# Fitting a minibinder to a bacterial XXXCH domain

How does a small helical protein cover an oily patch while accommodating the charges around it? That was the problem posed by this site on a bacterial GAK system XXXCH domain-containing protein, where aromatic and aliphatic side chains lay among lysines, arginines and acids. Every structure and binding change described here came from computer prediction, with no laboratory measurement.

The target: MLESKKRMSQYYSDLKSALEKGKGDPETIFRDFEKASRDFLGETGKVPREVGDDFLKQVARVGAKIKAGDLAGAREEYGALKDRKKSCHNEYKD

The starting binder, 75 residues long: SEDEIEELIAEAARAVKGAGGDAFDIVFLIAYLNDLEEILENNPGLSRRIKRKIRRQIRRLERAIDRLIREFRAQ

Modelled complex:
Amino acid sequence: MLESKKRMSQYYSDLKSALEKGKGDPETIFRDFEKASRDFLGETGKVPREVGDDFLKQVARVGAKIKAGDLAGAREEYGALKDRKKSCHNEYKD
Amino acid sequence: SEDEIEELIAEAARAVKGAGGDAFDIVFLIAYLNDLEEILENNPGLSRRIKRKIRRQIRRLERAIDRLIREFRAQ
Repeated sequence: MLESKKRMSQYYSDLKSALEKGKGDPETIFRDFEKASRDFLGETGKVPREVGDDFLKQVARVGAKIKAGDLAGAREEYGALKDRKKSCHNEYKD
Repeated sequence: SEDEIEELIAEAARAVKGAGGDAFDIVFLIAYLNDLEEILENNPGLSRRIKRKIRRQIRRLERAIDRLIREFRAQ
């Protein structure tokens, strides 16, 4: 239980390093991250279903690029998430 | 150690500040919340000061998570 939470956070950090700096084996790290994420989502009960579904869709997009050997594409999927979060100064758009 | 707990609290605070309302942000904020709750539950011997810091950060996480979930649903 605590182990799966630690694994998700640690593997996410490792995945970022693999995608940004070329450290480690991205396929192995991604597999571990995905499993830990699914375990966490199942254990917590606090993540709304629609949020968990969207999270896993984003994870799957990154994973598909990694499995295809397209690390540049995987970085783009990861980078698009960062840009969305950081670039929007227009809090009143909706 | 209490030093490690202080670092986790600081990480959680930075995550709240940087959260943009994406599903990734919400999941990771909930992960920080669960980590701090487990530390509080499993470590009754922590100093009163560190316990207070943990509880304060938990409430900050709860408020941010609730707001972000509402925003997520409004899309």

The binder's second helix lay across target Tyr12, Phe40, Val51 and Phe55, while its third helix reached target Pro48, Glu50 and Asp54. Each mutant was made from the running best and compared with it. Edits always refer to the binder.

## 1. E38M

Glu38, in the second helix, formed a salt bridge with target Lys5. Replacing it with methionine left predicted binding essentially unchanged, and the starting design stayed. Met38 found no lasting partner, so the bridge seemed dispensable, as exposed ion pairs often are.

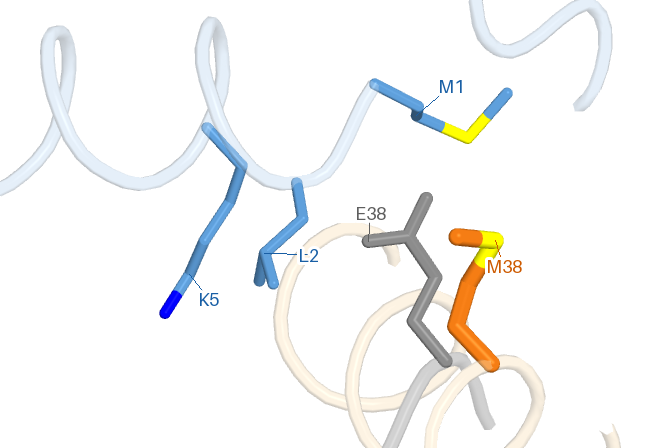
E38M near target Met1, Leu2 and Lys5, with the old side chain gray, the new one orange and target residues blue. These views use one predicted model apiece and draw its polar contacts as dashes; the discussion ignores those that don't recur across predictions.

## 2. I26Q/E37W

In the same helix, Ile26 rested against target Val51, and Glu37 paired with target Lys46. This mutant was predicted to weaken binding sharply and was dropped. It could not be placed reliably on the target. Making a hydrophobic contact polar and removing a charge pair could each have hurt, but the effects were inseparable.

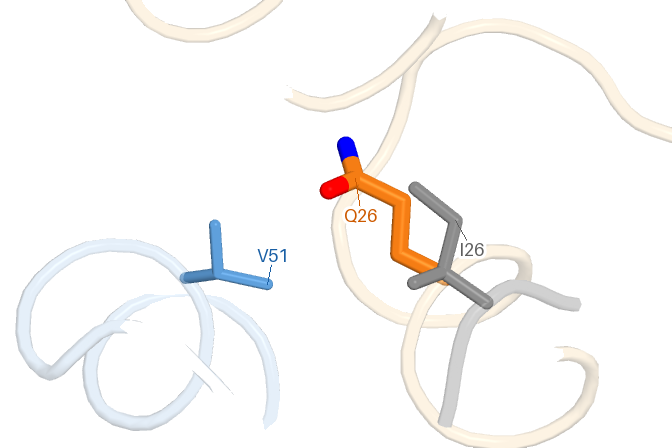
I26Q with target Val51.

## 3. A31V/F72S

Ala31, in the second helix, touched target Phe40; Phe72, in the third, covered target Glu50, Val51 and Asp54. Together the edits were predicted to weaken binding greatly, and neither was kept. Val31 added target Met8, but Ser72 held nothing, and binder Val27 lost target Met8 and Phe40. Removing the broad aromatic ring was a plausible cause, though it was not tested alone.

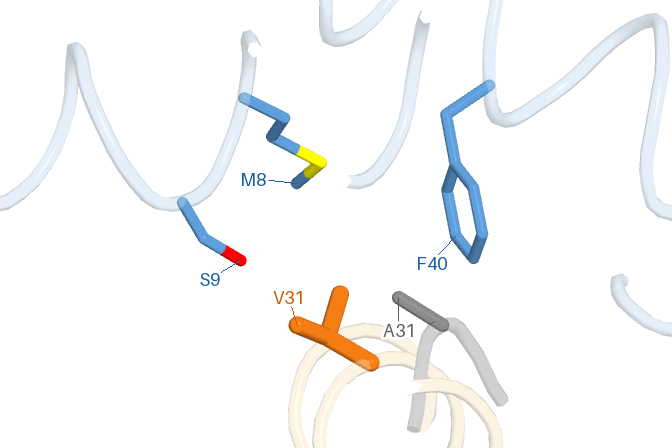
A31V beside target Met8, Ser9 and Phe40.

## 4. I26F

Here Ile26, the neighbor of target Val51, alone became phenylalanine. The edit was predicted to weaken binding severely and was discarded. No dependable bound arrangement emerged. Hydrophobicity was evidently insufficient: a rigid ring may not have fitted where the smaller, branched isoleucine did.

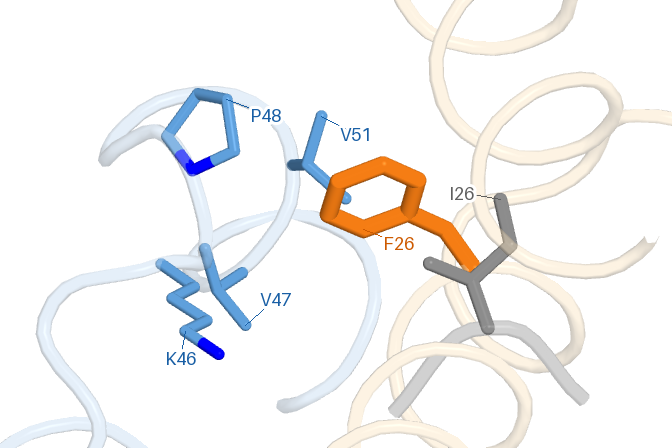
I26F among target Lys46, Val47, Pro48 and Val51.

## 5. A23G/E38L

Ala23, early in the second helix, nestled against target Val51, Asp54 and Phe55, while Glu38 bridged to target Lys5. Predicted binding hardly moved, and the running best stood. Gly23 traded those contacts for a backbone hydrogen bond to target Asp54, and Leu38 met target Met1. Gains and losses may have cancelled.

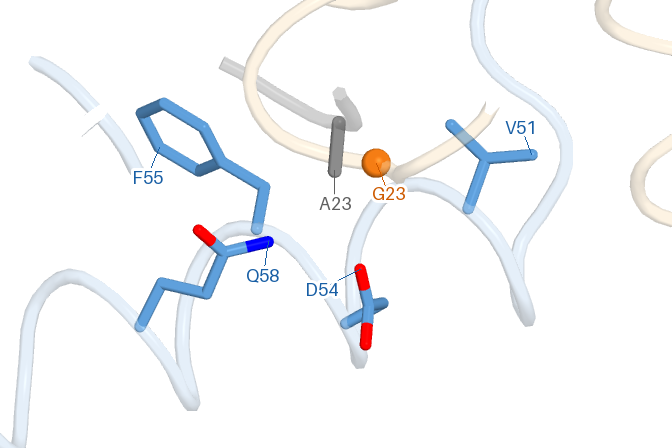
A23G near target Val51, Asp54, Phe55 and Gln58.

## 6. D22N/F28Y

Asp22, in the loop before the second helix, lay against target Lys85. Phe28, within that helix, touched target Met8, Tyr12 and Phe33. The pair was predicted to strengthen binding and became the running best.

The binder shifted on the target. Asn22 now met target Leu81, Tyr28 leaned on target Tyr12, and the backbones of binder residues 24 and 28 both hydrogen-bonded to that target tyrosine. The first helix also reached target Leu2 and Arg7. This new seating probably helped, although neither edit could be credited alone.

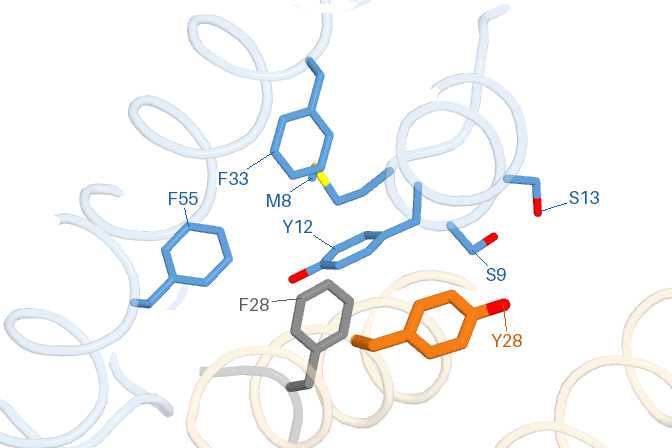
F28Y with target Met8, Tyr12, Phe33 and Phe55.

## 7. E2V

Glu2, at the start of the first helix, had no persistent target partner. With valine there, predicted binding was about the same, so the edit was not retained. Val2 was equally unengaged, suggesting that this position mattered little to the interface.

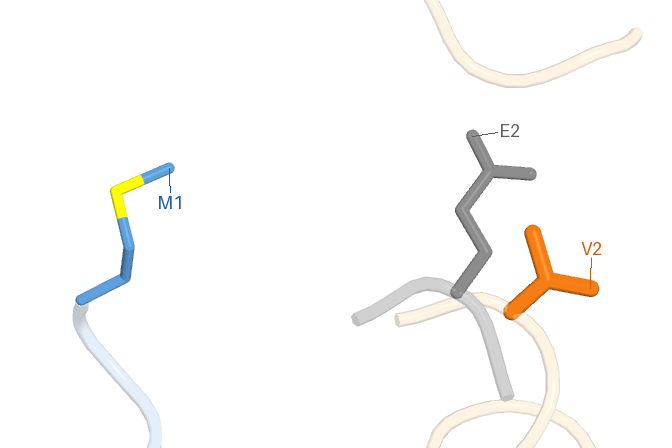
E2V and target Met1.

## 8. A19S/N34L

Loop residue Ala19 made no regular target contact, and Asn34, in the second helix, touched target Phe40. The mutant was predicted to weaken binding substantially and was set aside. Ser19 remained unengaged, while Leu34 touched target Phe40 and Lys46. However, the binder moved, losing first-helix contacts with target Leu2 and Arg7 and the bond from its Phe24 backbone to target Tyr12. Those losses may have outweighed any local gain.

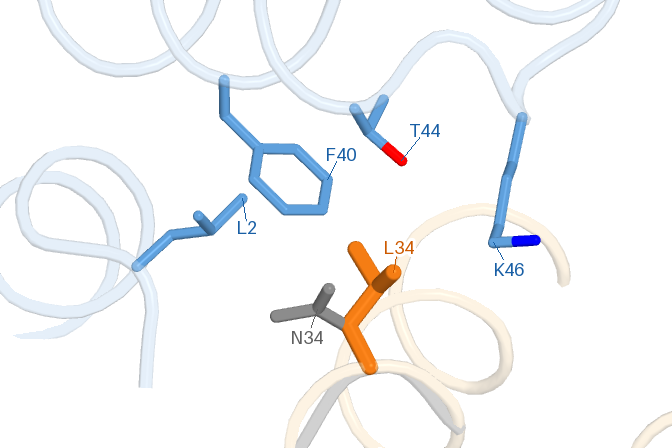
N34L near target Leu2, Phe40, Thr44 and Lys46, with the old binder superimposed on the new pose.

## 9. Q75M

Gln75, the binder's terminal residue, lay against target Arg84. Methionine made no appreciable difference to predicted binding, and the running best remained. Met75 touched target Cys88 instead, apparently exchanging one peripheral contact for another.

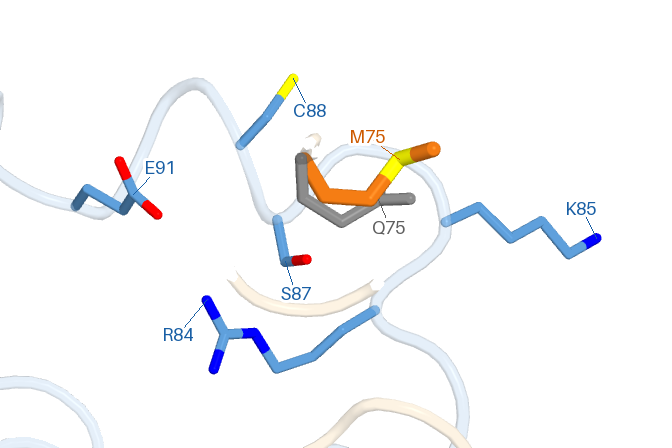
Q75M near target Arg84, Lys85 and Cys88.

## 10. A19K/A31V

Ala19 still lacked a partner, while Ala31 now touched target Met8 and Phe40. These edits were predicted to strengthen binding, and both were carried forward. Lys19 made no consistent contact, but Val31 added target Ser9. The larger side chain may have filled space better, though an indirect effect of lysine remained possible. Valine had also appeared in mutant 3, but alongside F72S and before the binder shifted.

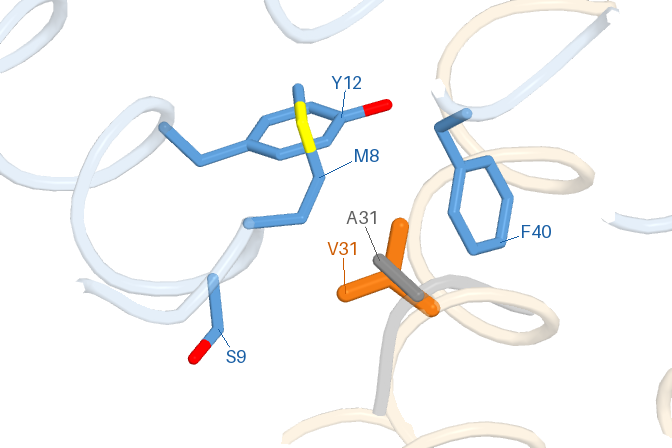
A31V with target Met8, Ser9, Tyr12 and Phe40.

## 11. Y28F

Tyr28 rested on target Tyr12 and hydrogen-bonded to it through the binder's backbone. Removing the hydroxyl was predicted to weaken binding, so tyrosine stayed. Phe28 touched target Met8, Tyr12 and Phe55, yet the backbone bonds from binder positions 24 and 28 disappeared. This single edit showed the preference for tyrosine, which perhaps seated the helix where those bonds could form.

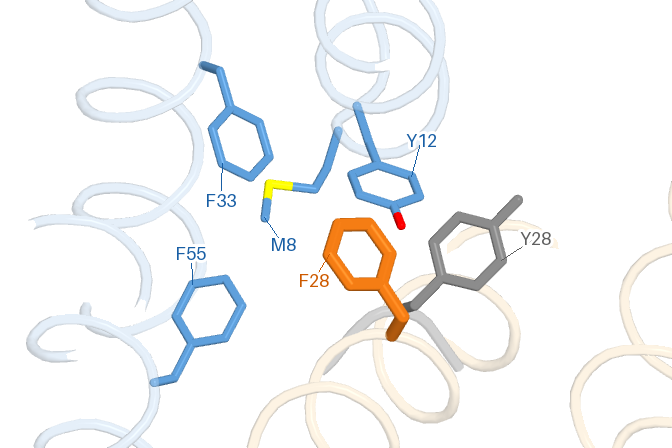
Y28F among target Met8, Tyr12, Phe33 and Phe55.

## 12. Y28M/E71R

Tyr28 engaged target Tyr12, and Glu71, in the third helix, formed a salt bridge with target Arg84. Changing both was predicted to weaken binding, and the running best held. The binder shifted, and although Met28 still touched target Tyr12, both backbone bonds to it were lost. Arg71 had no partner, as might be expected after reversing the charge beside an arginine. Either loss could have contributed.

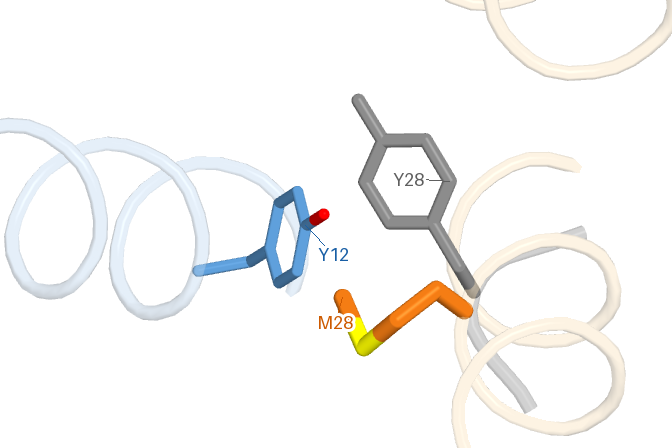
Y28M against target Tyr12.

## 13. D35E

Asp35, in the second helix, was paired with target Arg7. Lengthening it by one methylene was predicted to strengthen binding, giving a new running best. Glu35 kept the salt bridge, lay along the arginine, and hydrogen-bonded to the target's Ser9 side chain and Met8 and Ser9 backbone. Binder Asn43 also gained a bond to the backbone of target Met1. The extra reach probably let one carboxylate satisfy several partners.

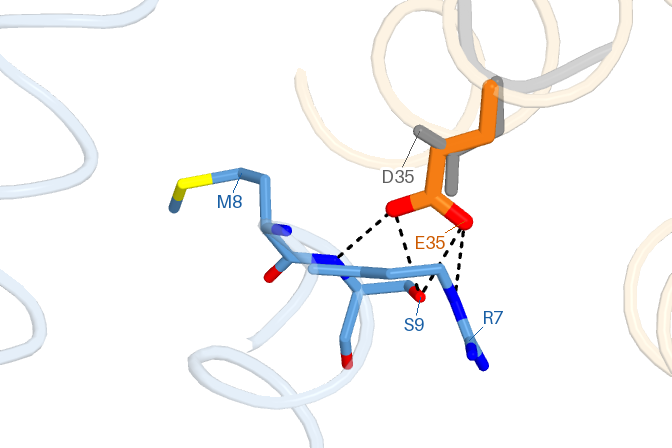
D35E with target Arg7, Met8 and Ser9.

## 14. Y28M/V31A

Tyr28 still engaged target Tyr12, and Val31 contacted target Met8, Ser9 and Phe40. This combination was predicted to weaken binding markedly and was rejected. Met28 touched target Tyr12 without the backbone bond, Ala31 no longer reached target Ser9, and the first helix lost contacts with target Leu2 and Arg7. Trimming side chains on neighboring helical turns may have loosened the whole fit.

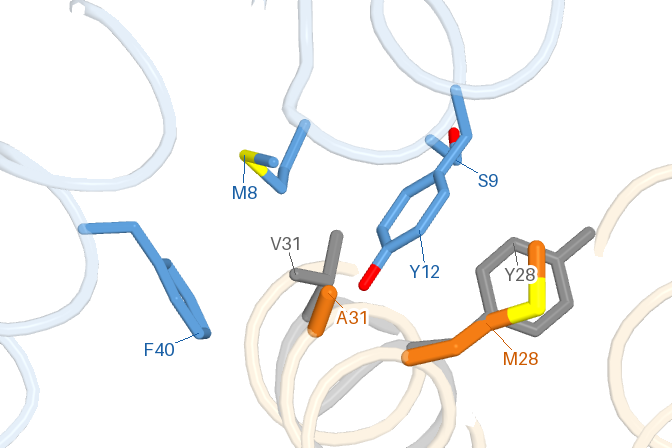
V31A and Y28M near target Met8, Ser9, Tyr12 and Phe40.

## 15. N22D/N34E

Asn22 touched target Lys82 and hydrogen-bonded to its backbone, while Asn34 sat against target Phe40. Making both acidic was predicted to weaken binding by a wide margin, so the asparagines stayed. Glu34 gained a salt bridge to target Lys46 and a hydrogen bond to target Thr44, but Asp22 only grazed the surface, and both backbone bonds to target Tyr12 vanished. As in mutant 8, new contacts at position 34 apparently could not offset losses elsewhere.

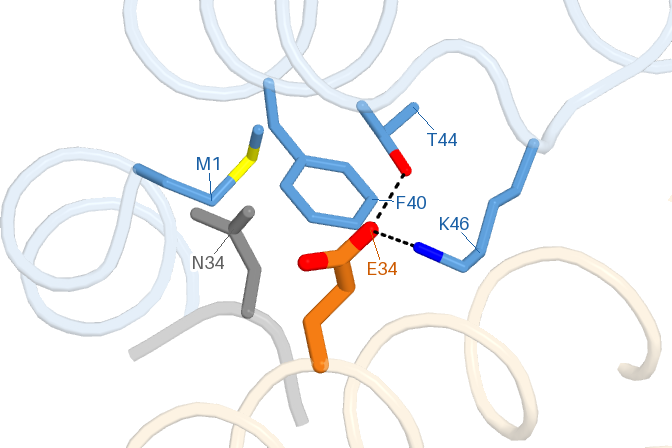
N34E beside target Met1, Phe40, Thr44 and Lys46.

## 16. E37A/F72E

Glu37 paired with target Lys46, and Phe72 covered target Glu50, Val51 and Asp54. The mutant was predicted to weaken binding drastically and was not adopted. Ala37 lost the salt bridge, and Glu72 put a negative charge near target Asp54. Repulsion and lost aromatic packing were likely contributors, though their share was unknown.

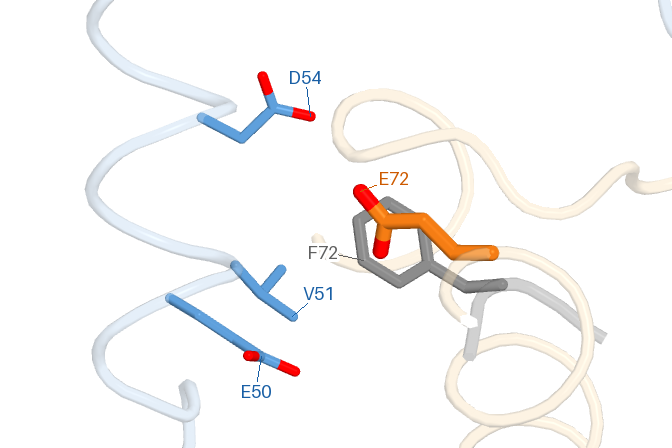
F72E facing target Glu50, Val51 and Asp54.

## What the predictions favored

The best design overall was mutant 13, carrying A19K/D22N/F28Y/A31V/D35E. It was predicted to bind far more strongly than the start, with a confidently modelled interface.

Its sequence: SEDEIEELIAEAARAVKGKGGNAFDIVYLIVYLNELEEILENNPGLSRRIKRKIRRQIRRLERAIDRLIREFRAQ

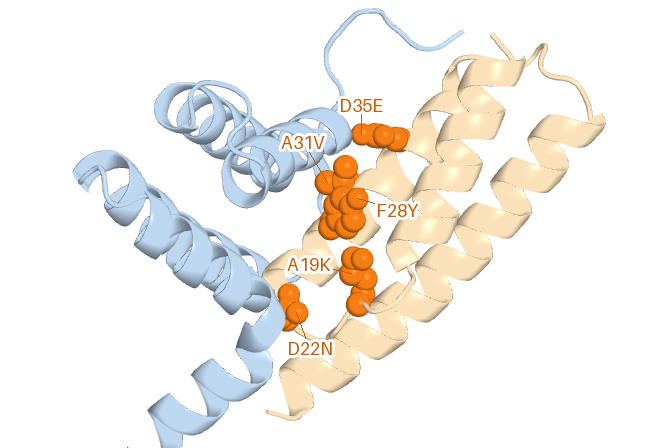
The final complex, with the target pale blue, the binder pale orange and side chains differing from the start shown as orange spheres.

The predictions favored a hydrophobic second helix with precisely placed polar groups. Binder Phe24, Val27 and Ile30, never edited, covered the target's nonpolar surface, including Phe33, Phe40, Val47 and Phe55. Single edits gave the clearest preferences: isoleucine over phenylalanine at binder position 26, against target Val51; tyrosine over phenylalanine at 28, beside target Tyr12; and glutamate over aspartate at 35, reaching target Arg7 through Ser9.

Paired edits gave more tentative support for neutral asparagines at binder positions 22 and 34, valine at 31 against target Met8 and Phe40, an acid at 37 facing target Lys46, and phenylalanine at 72 over target Val51. Positions 2, 38 and 75 tolerated the substitutions tried. The changes to avoid, according to the predictions, were extra bulk at 26, a small or acidic residue at 72, and anything that disturbed the backbone hydrogen bonds to target Tyr12, even when it added contacts nearby.